# Nanobody substitutions against methionine adenosyltransferase

The target is methionine adenosyltransferase from the spotted fever group.

Target sequence: MVFGYACNETDSFMPAPIYYAHLLMTRQVYLRKQNILSWLRPDAQSQVTLRYENNKPIAIDTVVLSTQHHPAIQQKDLIEAVMEEIIKQALPSNLLHKDTKYLINPTGRFL

Starting nanobody, numbered sequentially along the chain: DVQLVESGGGLVQPGGSLRLSCAASGFLGDIRFMGWFRQAPGKEREFIGAILWSGGETYYAVSEKGRFTISRDNSKNTLYLQMNSLRPEDTAVYYCAANKKLWRPMEPEYYDYWGQGTLVTVSS

Predicted starting complex, target first:
């Protein structure tokens, strides 16, 4: 398995796991600035773990995404919006399997 | 079920002001955004702005020039649109809407509930 980490201030010249983490952060910025997820705040970070076979990525094993948000947003609503508008839109669907693990603000609220 | 009723439309002179109201009734627990749209004759429905219902934060169309202000009165479950410095091109039917999703408040297809609309005419 290969791990990649990004925050919304990182460089885009990176191996595949880091590249996918950057795609998540780029999408977070876009959705925030376009008011599509208008209650997002600037501070965010993500981590993507890939599974490889024969030096080819075959699956995304784990996605971790932490994002600052407006205090009125509850965790249930945050998870739904992040899954539907960030993760599923930014990452290649052929790598998102039924066994892919998603951890969104896993240590609690991020205000 | 949610019901929305707009009021406050009418005839106003250029440069004038109006405050539109949208009274919401029914079960509001699932409502995430409430918003204002308008539709001029022969035009598509245009997003004006929205408010995050639980938190009160407002979001306006990119084209909005700051003449319109969205607010709410929690005690009356009422959404307001204060319109200032009105121009003839502001003539339209103004709609209140509510949705149950936390994304894309500018997209009318994401709104589940709509009022009947209130006509605003800006003319000498």

All structures and effects here are computed predictions, and none has been confirmed by experiment.

## CDR1 and CDR2

Q: What does G55H, in the binder's CDR2, do to the starting design?

A: Predicted binding is weaker, so the start remains the template, the best design so far. G55 only grazes target H70 and A72. The histidine design has no reliable modelled arrangement, but a side chain may crowd this spot.

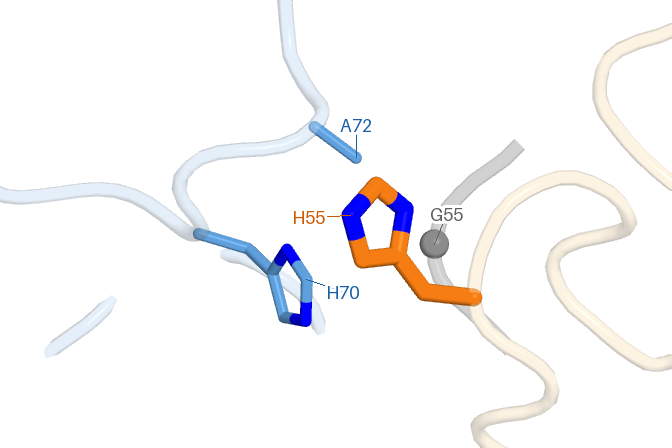
G55H with target H70 and A72; close-ups show the old side chain in gray, the new in orange and target residues in blue. The close-ups each come from a single predicted structure, whose polar contacts are dashed; the discussion ignores those that don't recur across predictions.

Q: How does Y59Q, also in CDR2, fare?

A: Predicted binding is much stronger, and this design becomes the template. Y59 rests against target S38, whereas Q59 hydrogen-bonds to S38 and to the backbone of target N35, also packing against N35. The amide seems well suited to this polar loop.

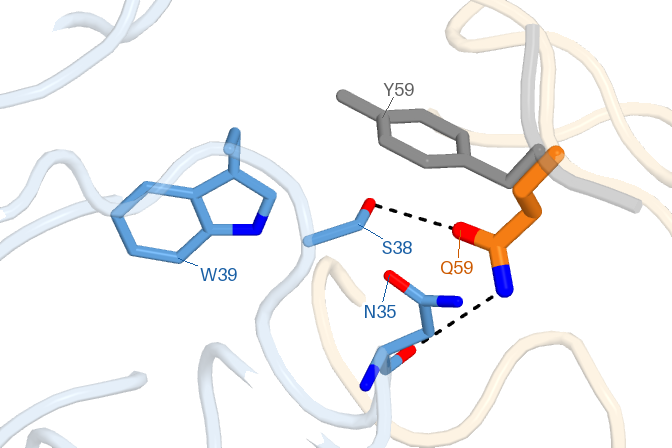
Y59Q with target N35, S38 and W39.

Q: What follows from L52D in CDR2?

A: It is predicted to be very harmful. L52 lies against target H70 and I73, and the aspartate design cannot be placed with confidence. A short, charged side chain is probably a poor substitute for that nonpolar contact.

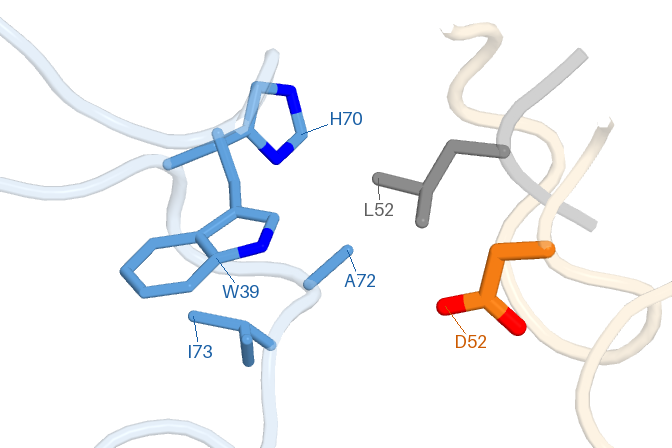
L52D with target W39, H70, A72 and I73.

Q: What is the effect of F33N in CDR1?

A: The design is a far poorer predicted binder. F33 packs against target W39, and a small amide likely cannot replace its ring, though the new geometry is uncertain.

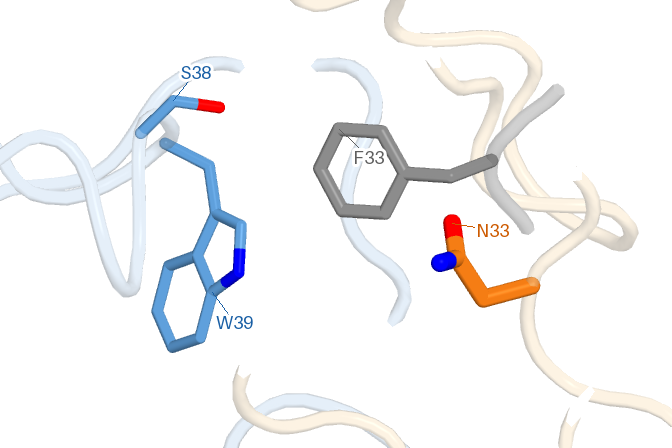
F33N with target S38 and W39.

Q: How does S54W in CDR2 compare with the template?

A: It is far inferior by the score. Serine and tryptophan both merely brush target A72. Elsewhere, binder R104 loses its packing against target E85, but the contacts do not clearly explain so large a drop.

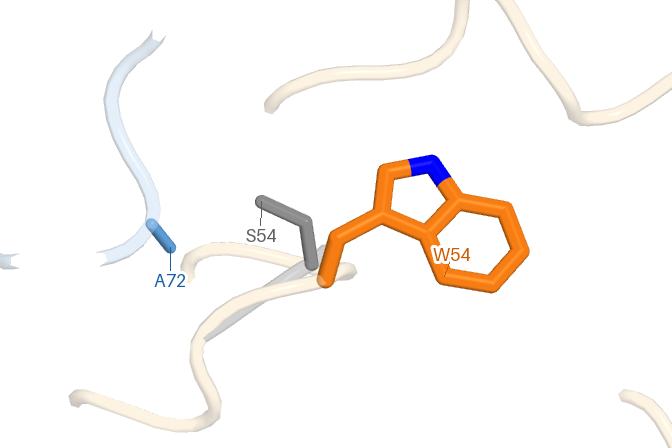
S54W with target A72.

Q: What happens with L52V in CDR2?

A: Predicted binding is much weaker. Valine is nonpolar but shorter than leucine, so it may fall short of target H70 and I73. No dependable structure is available to check this.

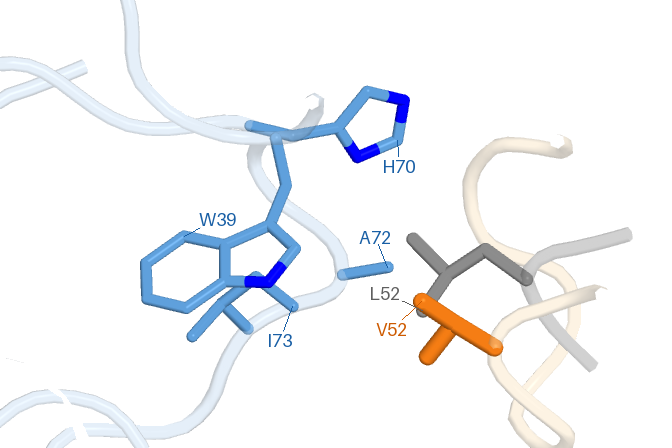
L52V with target W39, H70, A72 and I73.

## The target's acidic helix and nearby loops

Q: What does R104E in CDR3 do?

A: It is predicted to weaken binding greatly. R104 makes a backbone-to-backbone hydrogen bond with target I36 and a salt bridge with target E85, and packs against both. The new arrangement is unresolved, but glutamate would plausibly be repelled by E85.

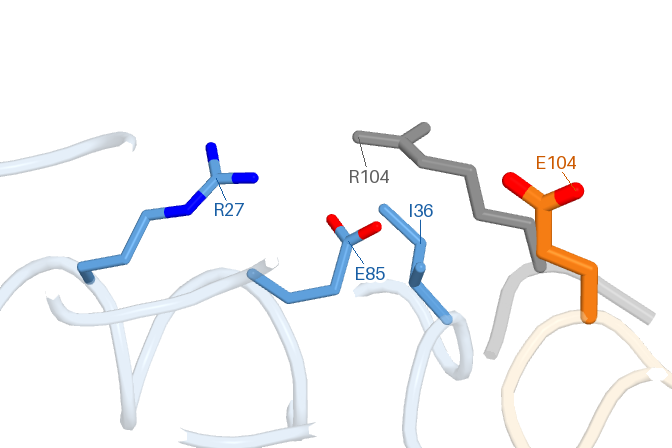
R104E with target R27, I36 and E85.

Q: How does L52Y in CDR2 turn out?

A: This is a much poorer predicted binder, with no trustworthy placement. Tyrosine's ring may be too bulky for the space leucine fills beside target H70 and I73.

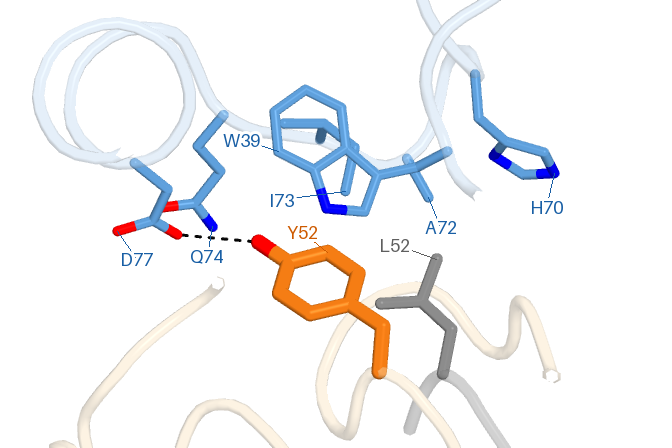
L52Y with target residues including W39, H70, I73 and D77.

Q: What comes of W103M in CDR3?

A: The substitution is predicted to be harmful. Methionine keeps tryptophan's contacts with target E80, A81, E84 and E85 but loses target L37. Although binder K101 gains packing against E80, the broad ring probably covers this helix better.

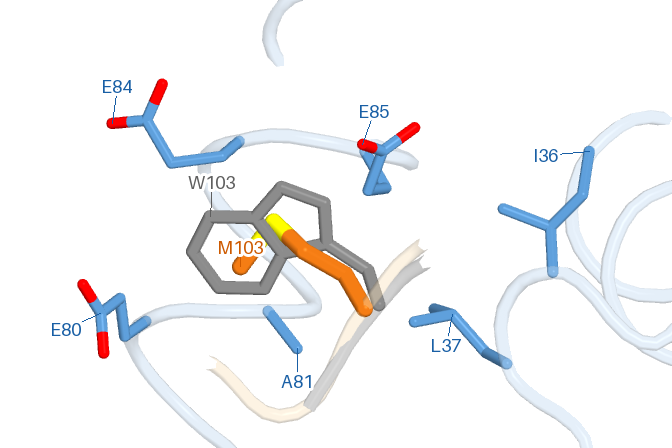
W103M with target L37, E80, A81, E84 and E85.

Q: Where does R32K in CDR1 rank?

A: It is superior by the score and joins Y59Q in the template. Lysine keeps the salt bridge to target D77 without arginine's packing there, and binder W103 loses its contact with target L37. These contacts do not account for the gain.

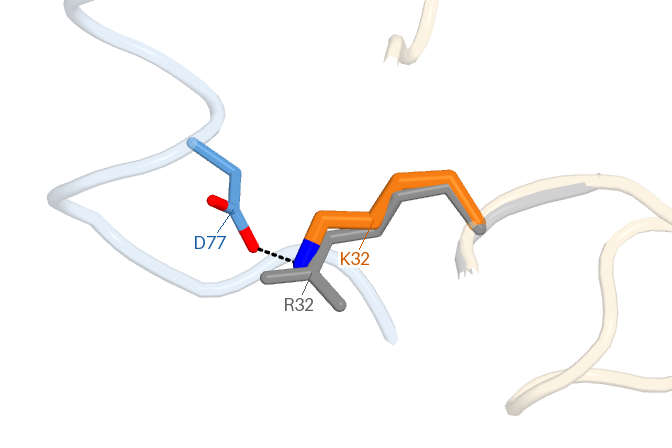
R32K with target D77.

Q: What does Q59H in CDR2 change?

A: Predicted binding is weaker. Glutamine's hydrogen bonds to target S38 and the N35 backbone give way to simple packing against S38. Like tyrosine, histidine seems unable to position its polar atoms for those bonds.

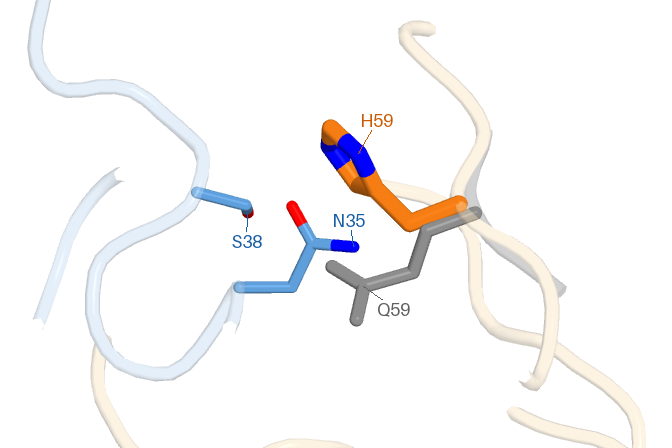
Q59H with target N35 and S38.

## CDR3 positions 102 and 106

Q: How does the binder respond to M106G?

A: Its predicted binding is far weaker. M106 lies against target N35 and I36, while glycine makes no consistent contact with the target. Lost packing is the likely cause, perhaps along with a more flexible loop.

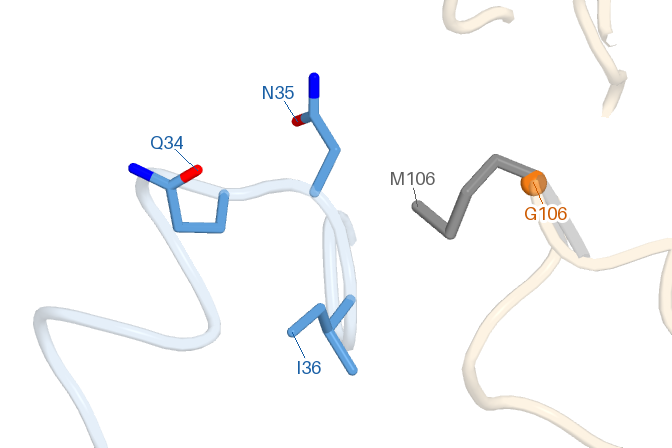
M106G with target Q34, N35 and I36.

Q: What is the result of L102P?

A: It is predicted to weaken binding. Proline retains the backbone hydrogen bond to target W39 and the packing against target I73 and D77, but loses leucine's packing against W39. Binder W103 also trades target E84 for L37, suggesting a shift in the loop.

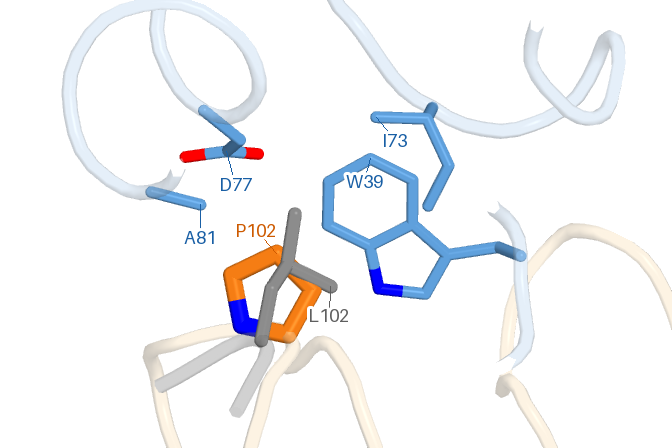
L102P with target W39, I73, D77 and A81.

Q: What about M106E?

A: The design is inferior by the score. Glutamate only skims target N35, where methionine packs against both N35 and I36. A charged tip probably suits the nonpolar I36 less well.

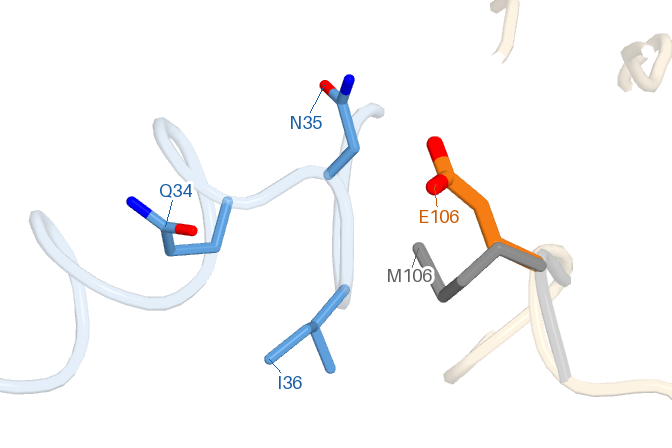
M106E with target Q34, N35 and I36.

Q: How does L102I fare?

A: It gives a poorer predicted binder. Isoleucine keeps all of leucine's contacts and adds target A81, while binder W103 regains target L37. The contacts leave the decline unexplained, though branching near the backbone may fit less comfortably.

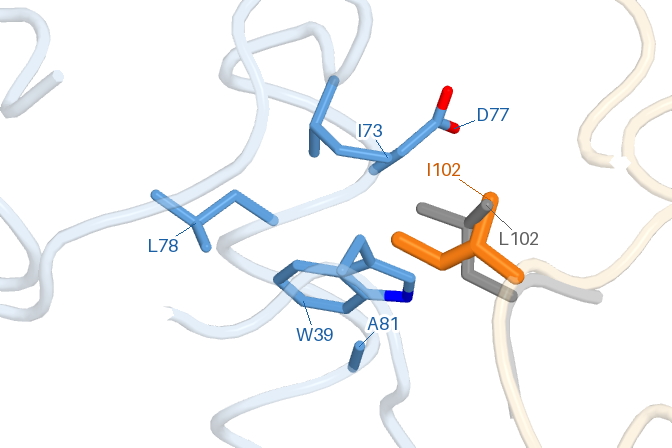
L102I with target W39, I73, D77, L78 and A81.

## Around target H70, D77 and I36

Q: What effect does G55E in CDR2 have?

A: It is predicted to be very harmful. Glycine's faint contact with target H70 and A72 gives way to an uncertain arrangement. As with histidine, there may be too little room, or the loop may need glycine's backbone freedom.

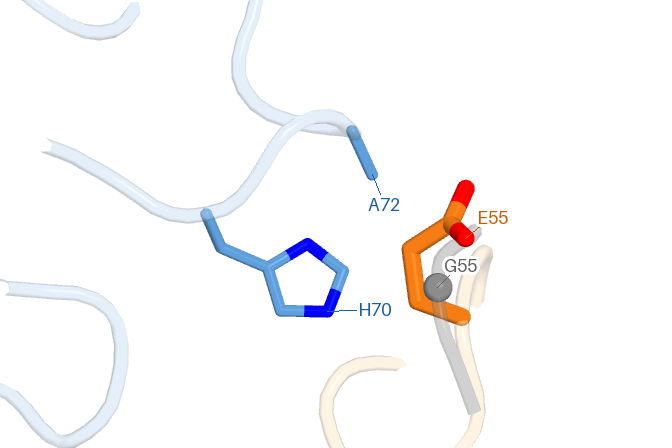
G55E with target H70 and A72.

Q: Where does L52T in CDR2 stand?

A: It is far inferior by the score, and its contacts cannot be assigned reliably. Shorter and more polar than leucine, threonine presumably cannot reproduce the fit against target H70 and I73.

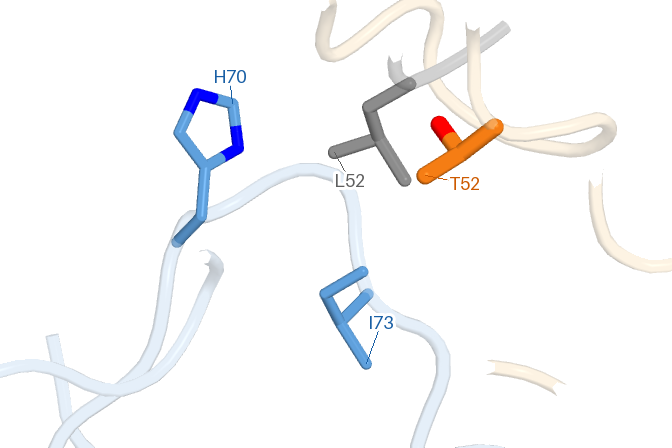
L52T with target H70 and I73.

Q: What happens with K32L in CDR1?

A: Predicted binding is much weaker. Leucine cannot form lysine's salt bridge to target D77. The modelled placement is doubtful, but the result suggests that positive charge matters here.

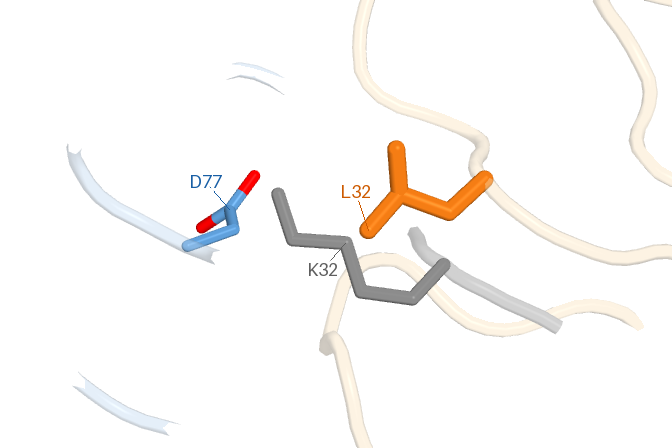
K32L with target D77.

Q: What does R104Y in CDR3 do?

A: It is predicted to strengthen binding and enters the template. Tyrosine keeps the backbone hydrogen bond and packing with target I36, and packs against target E85 in place of the salt bridge. Binder P105 also gains contact with I36. The added packing and the removal of a positive charge near target R27 may together outweigh the lost bridge.

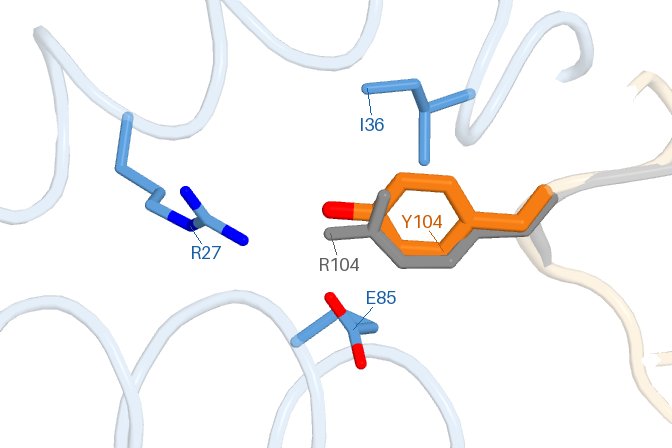
R104Y with target R27, I36 and E85.

## The whole interface

The best design overall carries R32K/Y59Q/R104Y. It is a far better predicted binder than the start, and its interface is modelled with confidence.

Final sequence: DVQLVESGGGLVQPGGSLRLSCAASGFLGDIKFMGWFRQAPGKEREFIGAILWSGGETQYAVSEKGRFTISRDNSKNTLYLQMNSLRPEDTAVYYCAANKKLWYPMEPEYYDYWGQGTLVTVSS

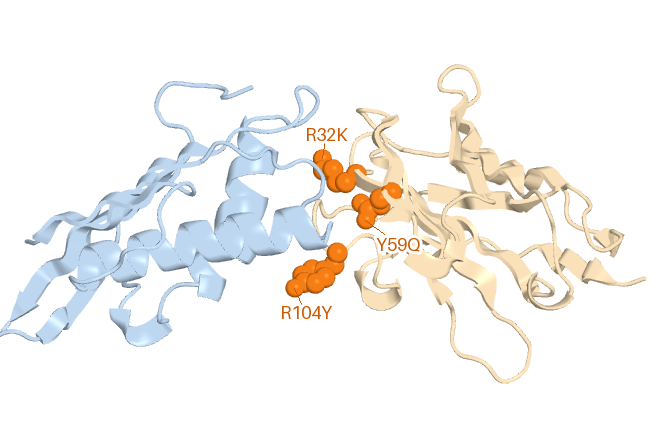
The final complex, with the target in pale blue, the binder in pale orange and side chains that differ from the start as orange spheres.

In CDR3, the predictions favor large, uncharged side chains: L102 against target W39, I73 and D77, W103 along the helix from target E80 to E85, and Y104 and M106 against target I36. Backbone hydrogen bonds from binder positions 102 and 104 accompany this packing. In the other loops, they favor aromatic F33 against target W39 and leucine at 52 against target I73.

Among polar contacts, they favor a positive residue at 32, lysine over arginine, for target D77, and glutamine at 59 to hydrogen-bond with target S38. Binder E57 and K101 form modelled salt bridges to target R41 and E80 respectively, though neither is tested by substitution.

The predictions argue most strongly against replacing binder L52 with a shorter, polar or bulkier residue, trading F33's ring for an amide, removing the charge at 32 or the side chain at 106, and placing tryptophan at 54 or glutamate at 55 or 104. They also favor keeping glycine at 55 and leucine at 102, where even the isomer isoleucine gives weaker predicted binding.